The target was a PaaI family thioesterase from an uncultured Oscillibacter species, and the binder was a nanobody.

Target sequence: MILRTQEDFRSYEERNGFLSNNHIHIDSVLPERSAVSVRIVPESRNAAGFVHGGLLMLLADVAASQTAMADGRQYVTQNTFVSFLSSVREGTLTAEGETVRRGKKTVLIRVRVCGETQKLLADASVTMMCTG
Starting binder sequence: QVQLQESGGGLVQAGGSLRLSCTVSGRIFSSFAVGWFRQAAGKGREFVAAMMWDDGKTYHTDSVKGRFTISKDSAKNTMYLQMNSLKPEDTAVYYCAHVSNRALLDGRWDRANWGQGTQVTVSS

Folding the sequences together gives this model.
């Protein structure tokens, strides 16, 4: 089961309140690549009025977990390294996860988070550890 | 940054055909789409057709289904809109736009990256 439907994505989002409460959507999951998105609302912003860095980290983690899980196994996040390069105050942001290396125990995923015009906001390297 | 250049507009008689081109400079990410919108005189921009760049899934507004076909040449980073069986009501400035897949699906393209437009005029 490498590919999932939009209905499967909505069902997954509904079961995961941390995603749905933060307006995160799974847009696509392919064998070695995924896309997820977030709609920015007032609660998404930090005190300076920019999108909270933690939300960008969450979006990257979701993209990485979806990319890893495309092989049908279960994963947890082992580590994450995020470079915050720019920010925005509003809009819909997209994270693309791409497999760098898929091993027996771990999968390394590169995630790029961008704004609506593809402006790069964050670049992440996420290691997912297989648990089953 | 992604830049868009439309071409191929012109004057054509009703029932005729035109092919519009949208050349995109810069890399288009897989979670984005390129689409066509149009604006008739005195009206707002309306969605015509779009393609998600990675998987090629297409969307068309009802009034152009069966008449307009969207395609791409990935090597040239170019999107095409083949317009057949043109009607006077198809007269408009046609814009190419670069927009996230999510924004396209949600009908929120005011923040899209827009080209400058090309005029299509369909005479009776």
């Amino acid at each position: 089961m490498i590919l999932r439907t939009q209905e499967d994505f909505r069902s997954y989002e509904e079961r995961n309140g941390f995603l749905s409460n933060n307006h995160i959507h799974i847009d696509s999951v392919l064998p070695e690549r995924s896309a997820v998105s977030v709609r920015i609302v007032p609660e998404s912003r930090n005190a300076a009025g920019f999108v909270h860095g933690g939300l960008l980290m969450l979006l990257a983690d979701v993209a990485a977990s979806q990319t890893a899980m495309a092989d049908g196994r279960q994963y947890v996040t082992q580590n994450t390294f995020v470079s915050f390069l720019s920010s925005v105050r509003e809009g819909t942001l997209t994270a693309e996860g791409e497999t760098v290396r898929r091993g027996k125990k771990t999968v390394l995923i590169r995630v790029r988070v961008c704004g609506e015009t593809q402006k790069l906001l964050a670049d992440a390297s996420v290691t997912m550890m297989c648990t089953g | 940054q992604v830049q868009l250049q439309e071409s191929g507009g012109g004057l054509v008689q009703a029932g005729g055909s035109l092919r519009l081109s949208c050349t995109v400079s810069g890399r288009i990410f897989s979670s984005f789409a390129v689409g066509w919108f149009r604006q008739a005189a005195g009206k707002g921009r309306e969605f015509v057709a779009a393609m998600m760049w990675d998987d090629g899934k297409t969307y068309h507004t009802d009034s152009v289904k069966g008449r307009f076909t969207i395609s791409k040449d990935s090597a040239k980073n170019t999107m095409y809109l083949q317009m057949n069986s043109l009607k006077p009501e198809d007269t408009a400035v046609y814009y190419c736009a670069h927009v996230s897949n999510r924004a396209l699906l949600d009908g929120r393209w005011d923040r899209a990256n827009w080209g400058q437009g090309t005029q299509v005029t369909v005479s009776s």

Every structure and every outcome described here was computed by a structure prediction model; nothing was measured at the bench.

Swap in S30I/D54E/S100G/R108H and the binder was predicted to end up a much weaker binder, so the working design stayed as it was. S30, in CDR1, had lain against the target's R33 and hydrogen-bonded to its E96 through both backbone and side chain. D54 in CDR2 had paired its charge with R33, and R108 in CDR3 had hydrogen-bonded to T92; S100, also in CDR3, had only grazed T94 and E116. The model could not place the variant reliably on the target, so no new contacts can be described. One plausible factor was I30, whose hydrocarbon side chain cannot hydrogen-bond to E96, but four mutations came together and none can be singled out.

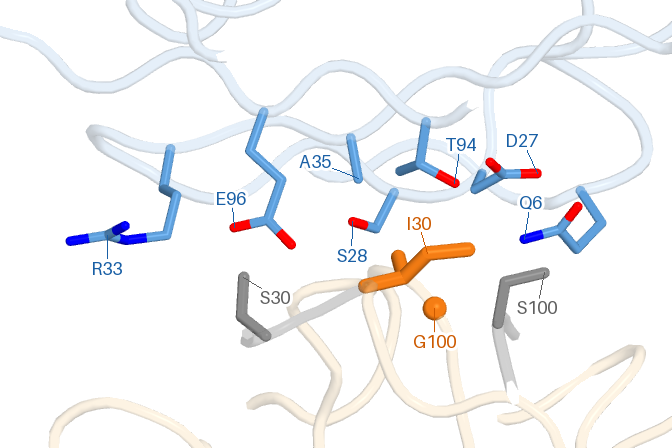
Close-up of S30I and S100G, with the old side chains in gray, the new ones in orange and target residues including R33, T94 and E96 in blue. The close-ups each come from a single predicted structure, whose polar contacts are dashed; the text goes by what most predictions agree on, which may be fewer bonds.

If the working design was edited by F32K/R111V, it was expected to bind the target far less strongly, and the pair was not kept. F32, in CDR1, had rested its ring on the target's C114, E116 and Q118. R111, in CDR3, had lain along E90 and E116 and formed salt bridges with both. The prediction gave no dependable arrangement for the variant. A likely contributor was V111: valine carries no charge, so it could not have answered those two acidic residues. How much K32 added is unknown.

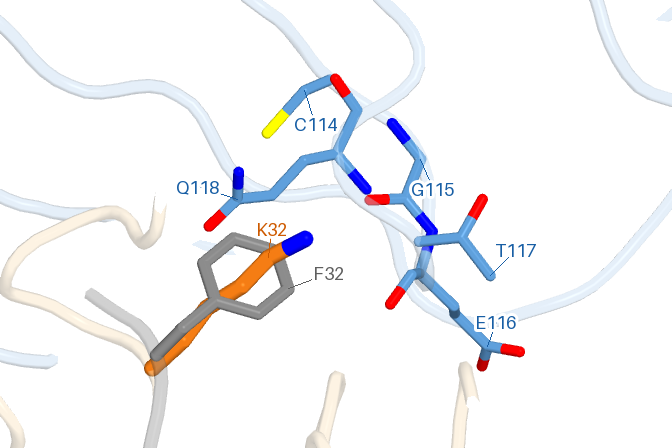
Close-up of F32K, laid onto the earlier design's pose, with target residues C114, E116 and Q118 among those drawn.

Following S31W/F32T/D54Q/R102E, predicted binding to the target was greatly reduced, and the working design was left unchanged. S31 in CDR1 had made backbone and side-chain hydrogen bonds to E96, next to F32 on its patch around C114, E116 and Q118. D54 had kept its salt bridge to R33. R102, in CDR3, had nestled against the target's H25, S37 and T92 while pairing with D27. No trustworthy pose came back for the variant. R102E probably hurt, since it would have set a negative side chain opposite the negative D27, though the other three mutations may have mattered as well.

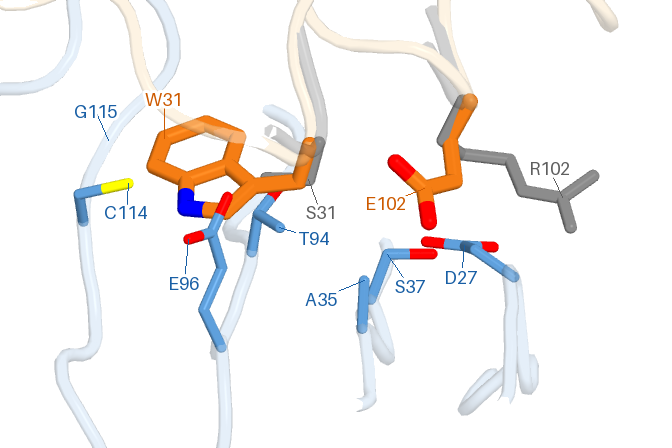
Close-up of R102E and S31W, laid onto the earlier design's pose, with target residues D27, S37, T94 and E96 among those drawn.

In the F29L/S31G/F32Y/R102N variant, recognition of the target was predicted to be far poorer than in the working design, which therefore stood. F29, in CDR1, had covered C114 and Q118 and hydrogen-bonded to Q118 through its backbone. S31 had held E96, F32 had covered C114, E116 and Q118, and R102 had joined D27 in a salt bridge. Again the model settled on no clear binding mode. N102 may be part of the reason: asparagine is polar but neutral, so it could not have replaced the charge pair with D27. The group does not show what L29, G31 or Y32 did individually.

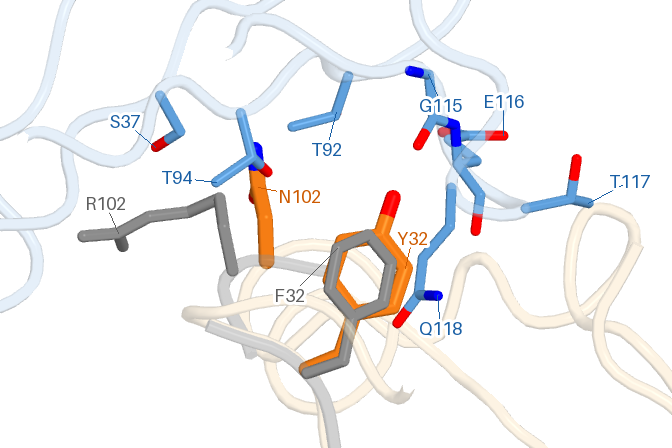
Close-up of R102N and F32Y, laid onto the earlier design's pose, with target residues S37, T92, E116 and Q118 among those drawn.

Once S31G was introduced, the interaction between the binder and the target was predicted to strengthen, and the variant became the working design. S31 had given E96 a hydrogen bond from its backbone and another from its side chain. G31 kept neither and merely skimmed A35 and T94. Other binder residues made new contacts: R27 formed a salt bridge with E96, F29 reached R112, and Q1, in the framework, settled against T117. Since this was a single mutation, the gain belongs to it. The new charge pair between R27 and E96 may have more than repaid the lost hydrogen bonds.

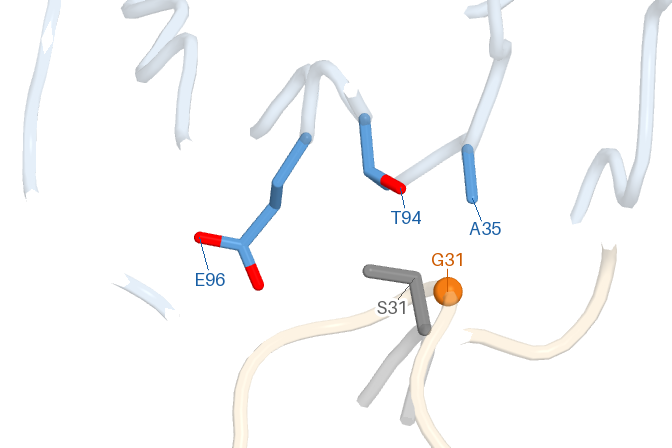
Close-up of S31G, with target residues A35, T94 and E96.

Swap in S100T/R111Y and the binder was predicted to end up much weaker, so G31 was carried on without them. S100 had made only faint contact with T92 and T94, while R111 had both lain against E90 and E116 and bridged them by charge. The model offered no pose worth reading. Y111 is aromatic and could in principle cover some surface, but it is uncharged at neutral pH, and losing the charge pairs probably cost more. T100 added only a little bulk, and its share cannot be separated.

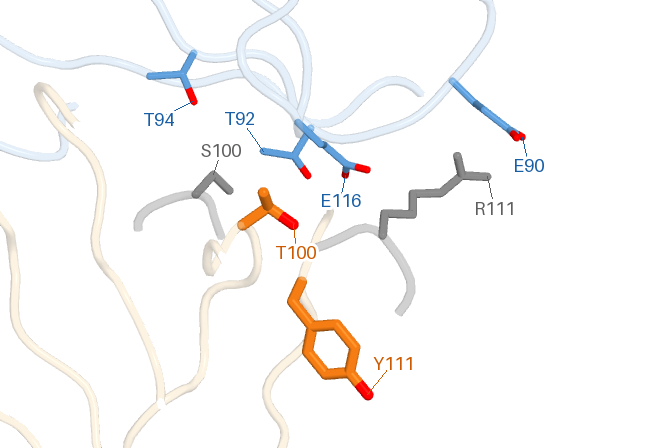
Close-up of R111Y and S100T, laid onto the earlier design's pose, with target residues E90, T92, T94 and E116.

If the working design was edited by S30N/D54E/R102K/R111T, it was expected to bind the target much less strongly, and it went forward unedited. By this stage S30 held E96 through backbone and side chain, and D54 leaned on L30 rather than pairing with R33. R102 still bridged D27, and R111 still bridged E90 and E116. The variant's placement was too uncertain to interpret. E54 and K102 kept the charges they replaced, whereas T111 did not, which makes the missing positive charge at 111 a reasonable suspect, though not a proven one.

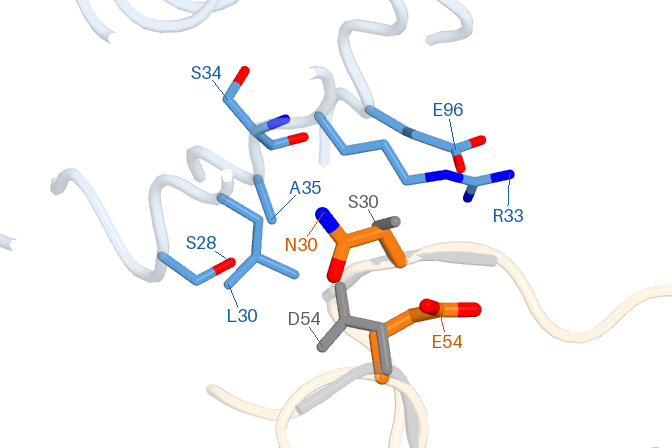
Close-up of S30N and D54E, with target residues L30, R33, S34 and E96 among those drawn.

Following F29L/S30N, predicted binding to the target was reduced, and the pair was dropped. This time the pose could be read. L29 kept the backbone hydrogen bond to Q118 and still lay against that residue, but no longer reached R112. N30 preserved every contact S30 had made with E96. Further off, F32 lost touch with C114, and D54 lost touch with L30. The weaker prediction may reflect this thinning of contacts across the site, but the two mutations cannot be told apart.

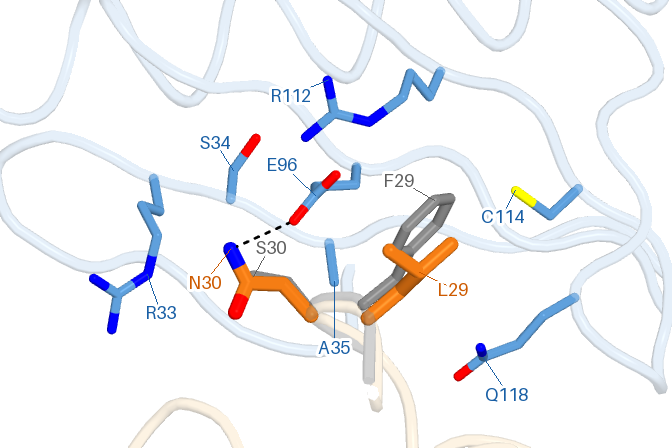
Close-up of S30N and F29L, with target residues E96, R112, C114 and Q118 among those drawn.

In the F29R/F32L/D55G/S100L variant, recognition of the target was predicted to be far poorer than in the working design, which was retained. F29 had covered R112 and Q118, and F32 had spread over T94, C114, E116 and Q118. D55, in CDR2, had rested on L30, and S100 had sat loosely near T92 and T94. The model found no convincing way to dock the variant. R29 may have been a poor match because it would have brought a positive charge close to the positive R112. The remaining three mutations could also have contributed.

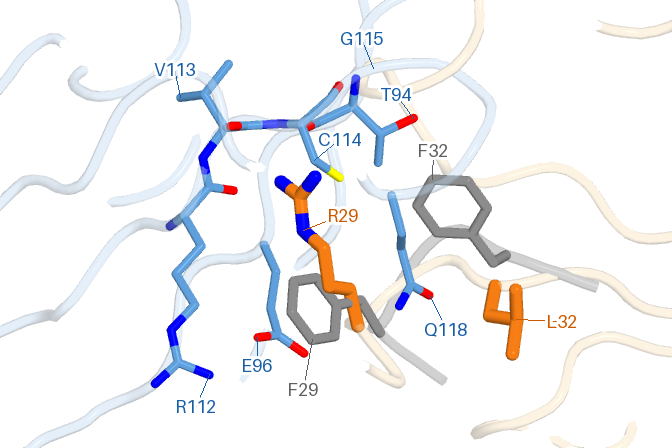
Close-up of F29R and F32L, laid onto the earlier design's pose, with target residues T94, R112, C114 and Q118 among those drawn.

Once D54F/N101Y was introduced, the interaction between the binder and the target was predicted to strengthen, and both mutations were adopted. D54 had leaned on L30; F54 lay against R33 instead. N101, in CDR3, had made no lasting contact, whereas Y101 covered Q6 and D27. R27 also gained a salt bridge with E98, while Q1 lost T117 and F29 gave up its backbone hydrogen bond to Q118. An aromatic ring at 101, where the binder had previously offered nothing, may explain the gain, but F54 arrived with it and could share the credit.

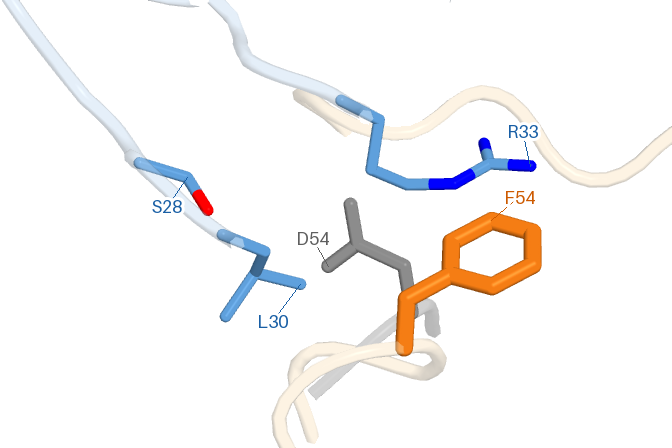
Close-up of D54F, with target residues S28, L30 and R33.

Swap in F54D/Y101F and the binder was predicted to end up stronger, so this variant became the working design. D54 was back against L30, although near the target's E96, which is also negative. F101 covered the same Q6 and D27 as Y101 had, so that contact evidently did not need the tyrosine's hydroxyl. F29 recovered its backbone hydrogen bond to Q118, and S30 lay against R33 but lost a hydrogen bond to it. R27 gave up its salt bridge with E98. These exchanges do not clearly account for the improvement, nor do they show which mutation drove it.

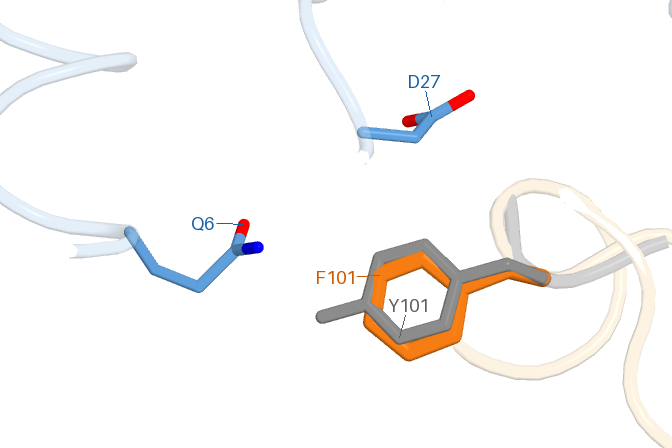
Close-up of Y101F, with target residues Q6 and D27.

If the working design was edited by G31M/F32N, it was expected to bind the target far less strongly, and G31 and F32 were kept. G31 had only brushed A35 and T94; M31 lay firmly against S28 and A35. F32 had covered T94, C114, E116 and Q118, but N32 scarcely met Q118. The whole pose moved, R27 lost its salt bridge with E96, and F29 lost R112. M31's extra bulk may have helped push the loop out of place, though N32 gave up a broad contact at the same time.

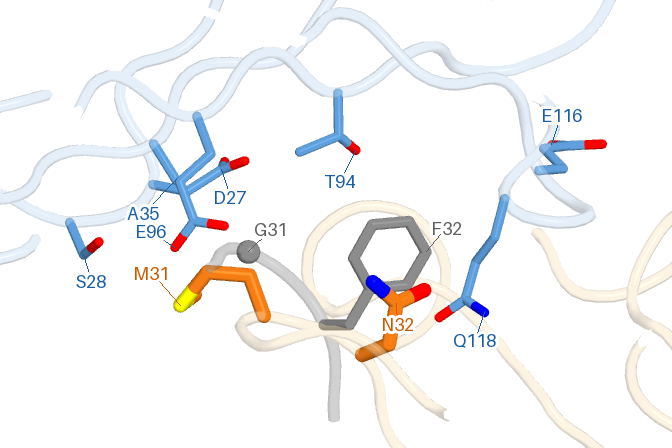
Close-up of F32N and G31M, with target residues S28, A35, T94 and Q118 among those drawn.

Following S30D/F32W, predicted binding to the target was greatly reduced, and neither mutation was kept. S30 had touched R33 and E96 and hydrogen-bonded to E96 through both backbone and side chain, while F32 had covered T94, C114, E116 and Q118. The model gave no reliable pose. D30 would have placed a negative charge beside the negative E96, a likely source of repulsion. W32 remained aromatic but was larger than phenylalanine, and its separate effect is unknown.

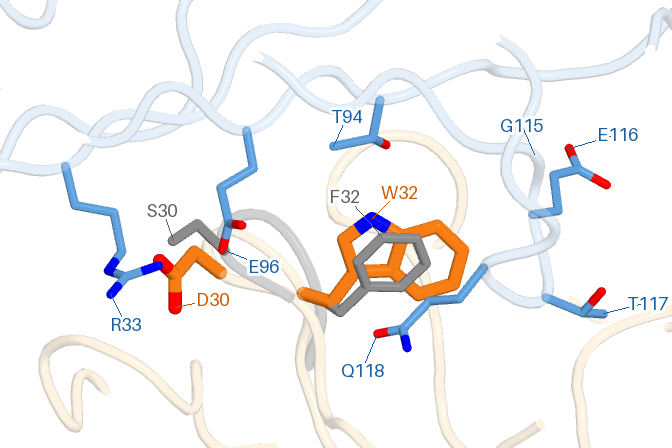
Close-up of F32W and S30D, laid onto the earlier design's pose, with target residues R33, E96, E116 and Q118 among those drawn.

In the F32N/D54W variant, recognition of the target was predicted to be far poorer than in the working design, which again stood. W54 moved from L30 to R33, and new contacts appeared: F29 lay against E96, S30's side chain hydrogen-bonded to the backbone of S34, and D55 hydrogen-bonded to S28. Against that, N32 hardly met Q118, F29 lost both its contact with Q118 and its backbone hydrogen bond there, and R111 no longer lay against E90. The small, polar N32 probably could not replace the surface F32 had covered, but W54 may have played a part.

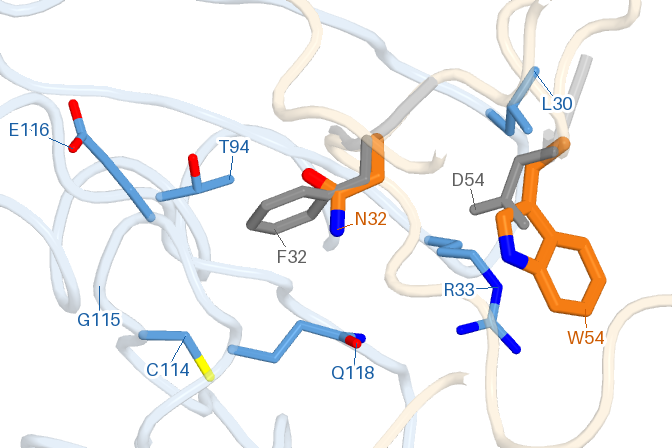
Close-up of F32N and D54W, with target residues R33, C114, E116 and Q118 among those drawn.

Once R27Q/F29H/D54Y/R102H was introduced, the interaction between the binder and the target was predicted to weaken greatly, and all four were discarded. Q27 lost R27's salt bridge with E96 and its backbone hydrogen bond to Q118. H29 kept Q118 but not R112 or C114, and Y54 lay against R33. H102 touched only H25, losing S37, T92 and the salt bridge with D27. N113, in CDR3, also came away from T117. The loss of two arginine charge pairs probably weighed most, although the mutations were not tested separately.

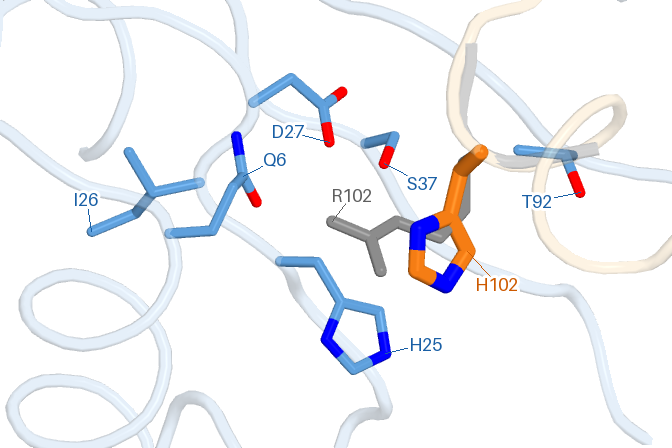
Close-up of R102H, with target residues H25, D27, S37 and T92 among those drawn.

Swap in G31S/R111A and the binder was predicted to end up much weaker, so the working design remained in place. S31 formed a hydrogen bond with T94 and lay against it, and K57, in CDR2, hydrogen-bonded to the backbone of R4. But A111 only just reached E116, where R111 had covered E90 and E116 and bridged E90, and N113 lost T117. The short, uncharged alanine was probably the larger problem, though the return of serine at 31 clouds the comparison.

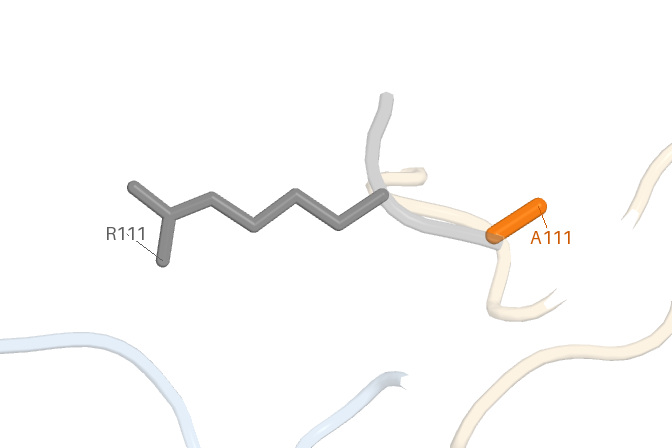
Close-up of R111A, with the old binder laid onto the new pose and no target residue close enough to be drawn.

If the working design was edited by F29T/S30T/D54Y/N113R, it was expected to bind the target more strongly, and all four mutations were accepted. T29 gave up F29's contacts with R112 and C114 and its backbone hydrogen bond, but its side chain hydrogen-bonded to Q118. T30 kept the backbone hydrogen bond to E96, hydrogen-bonded to R33 and E96 through its side chain, and touched S34 and A35 as well. Y54 lay against R33, while R113 lost N113's contact with T117 and found no steady partner. Q1's side chain hydrogen-bonded to the backbone of T117, V2's backbone to Q118, and D55 to S28. H98 lost its hydrogen bond to Q118, and R111 its packing against E90. T30, with a hydroxyl plus an extra methyl, may have helped most, but the group leaves that open.

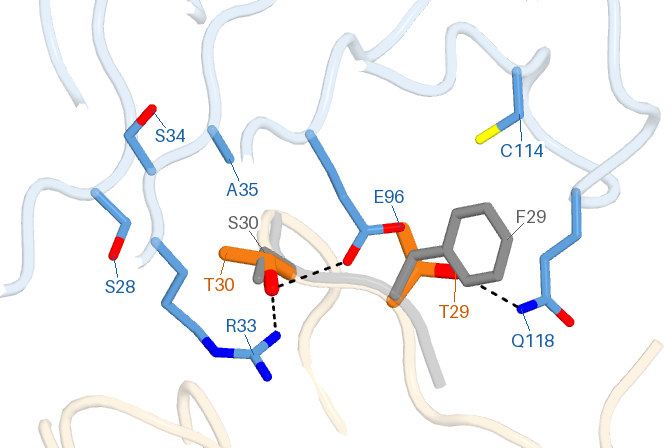
Close-up of S30T and F29T, with target residues R33, E96, C114 and Q118 among those drawn.

That last variant was the best overall, predicted to be far better than the starting binder, with a confidently modelled interface.

Final binder sequence: QVQLQESGGGLVQAGGSLRLSCTVSGRITTGFAVGWFRQAAGKGREFVAAMMWYDGKTYHTDSVKGRFTISKDSAKNTMYLQMNSLKPEDTAVYYCAHVSFRALLDGRWDRARWGQGTQVTVSS

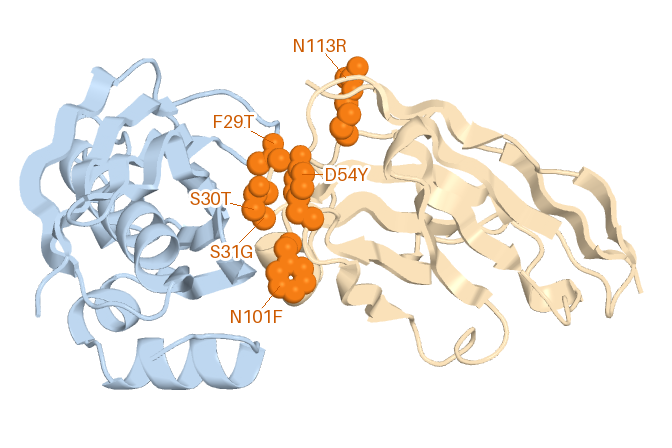
The whole final complex, with the target in pale blue, the binder in pale orange and the side chains that differ from the start shown as orange spheres.

Taken together, the predictions favored a binder that answers this target's acidic residues with arginines: R102 for D27, R111 for E90 and E116, and R27 for E96. Every replacement tried at these positions came in a much weaker variant, though always alongside other mutations. F32 belonged over T94, C114, E116 and Q118; even tyrosine and tryptophan appeared only in failed groups, so being aromatic was not shown to be enough. Position 30 favored a small hydroxyl side chain near R33 and E96, with threonine in the best design, and gave no support to isoleucine or aspartate. Glycine at 31 was the one gain isolated by a single mutation, and bulk there looked risky. At 101, an aromatic ring over Q6 and D27 was favored. Position 54 was less settled: phenylalanine, aspartate and tyrosine all appeared in improved variants, yet tyrosine also appeared in a failed one. At 29, threonine was accepted in company, while leucine, arginine and histidine were not. Above all, the predictions advised against putting negative charge beside D27 or E96, or giving up the arginines that face the target's acids.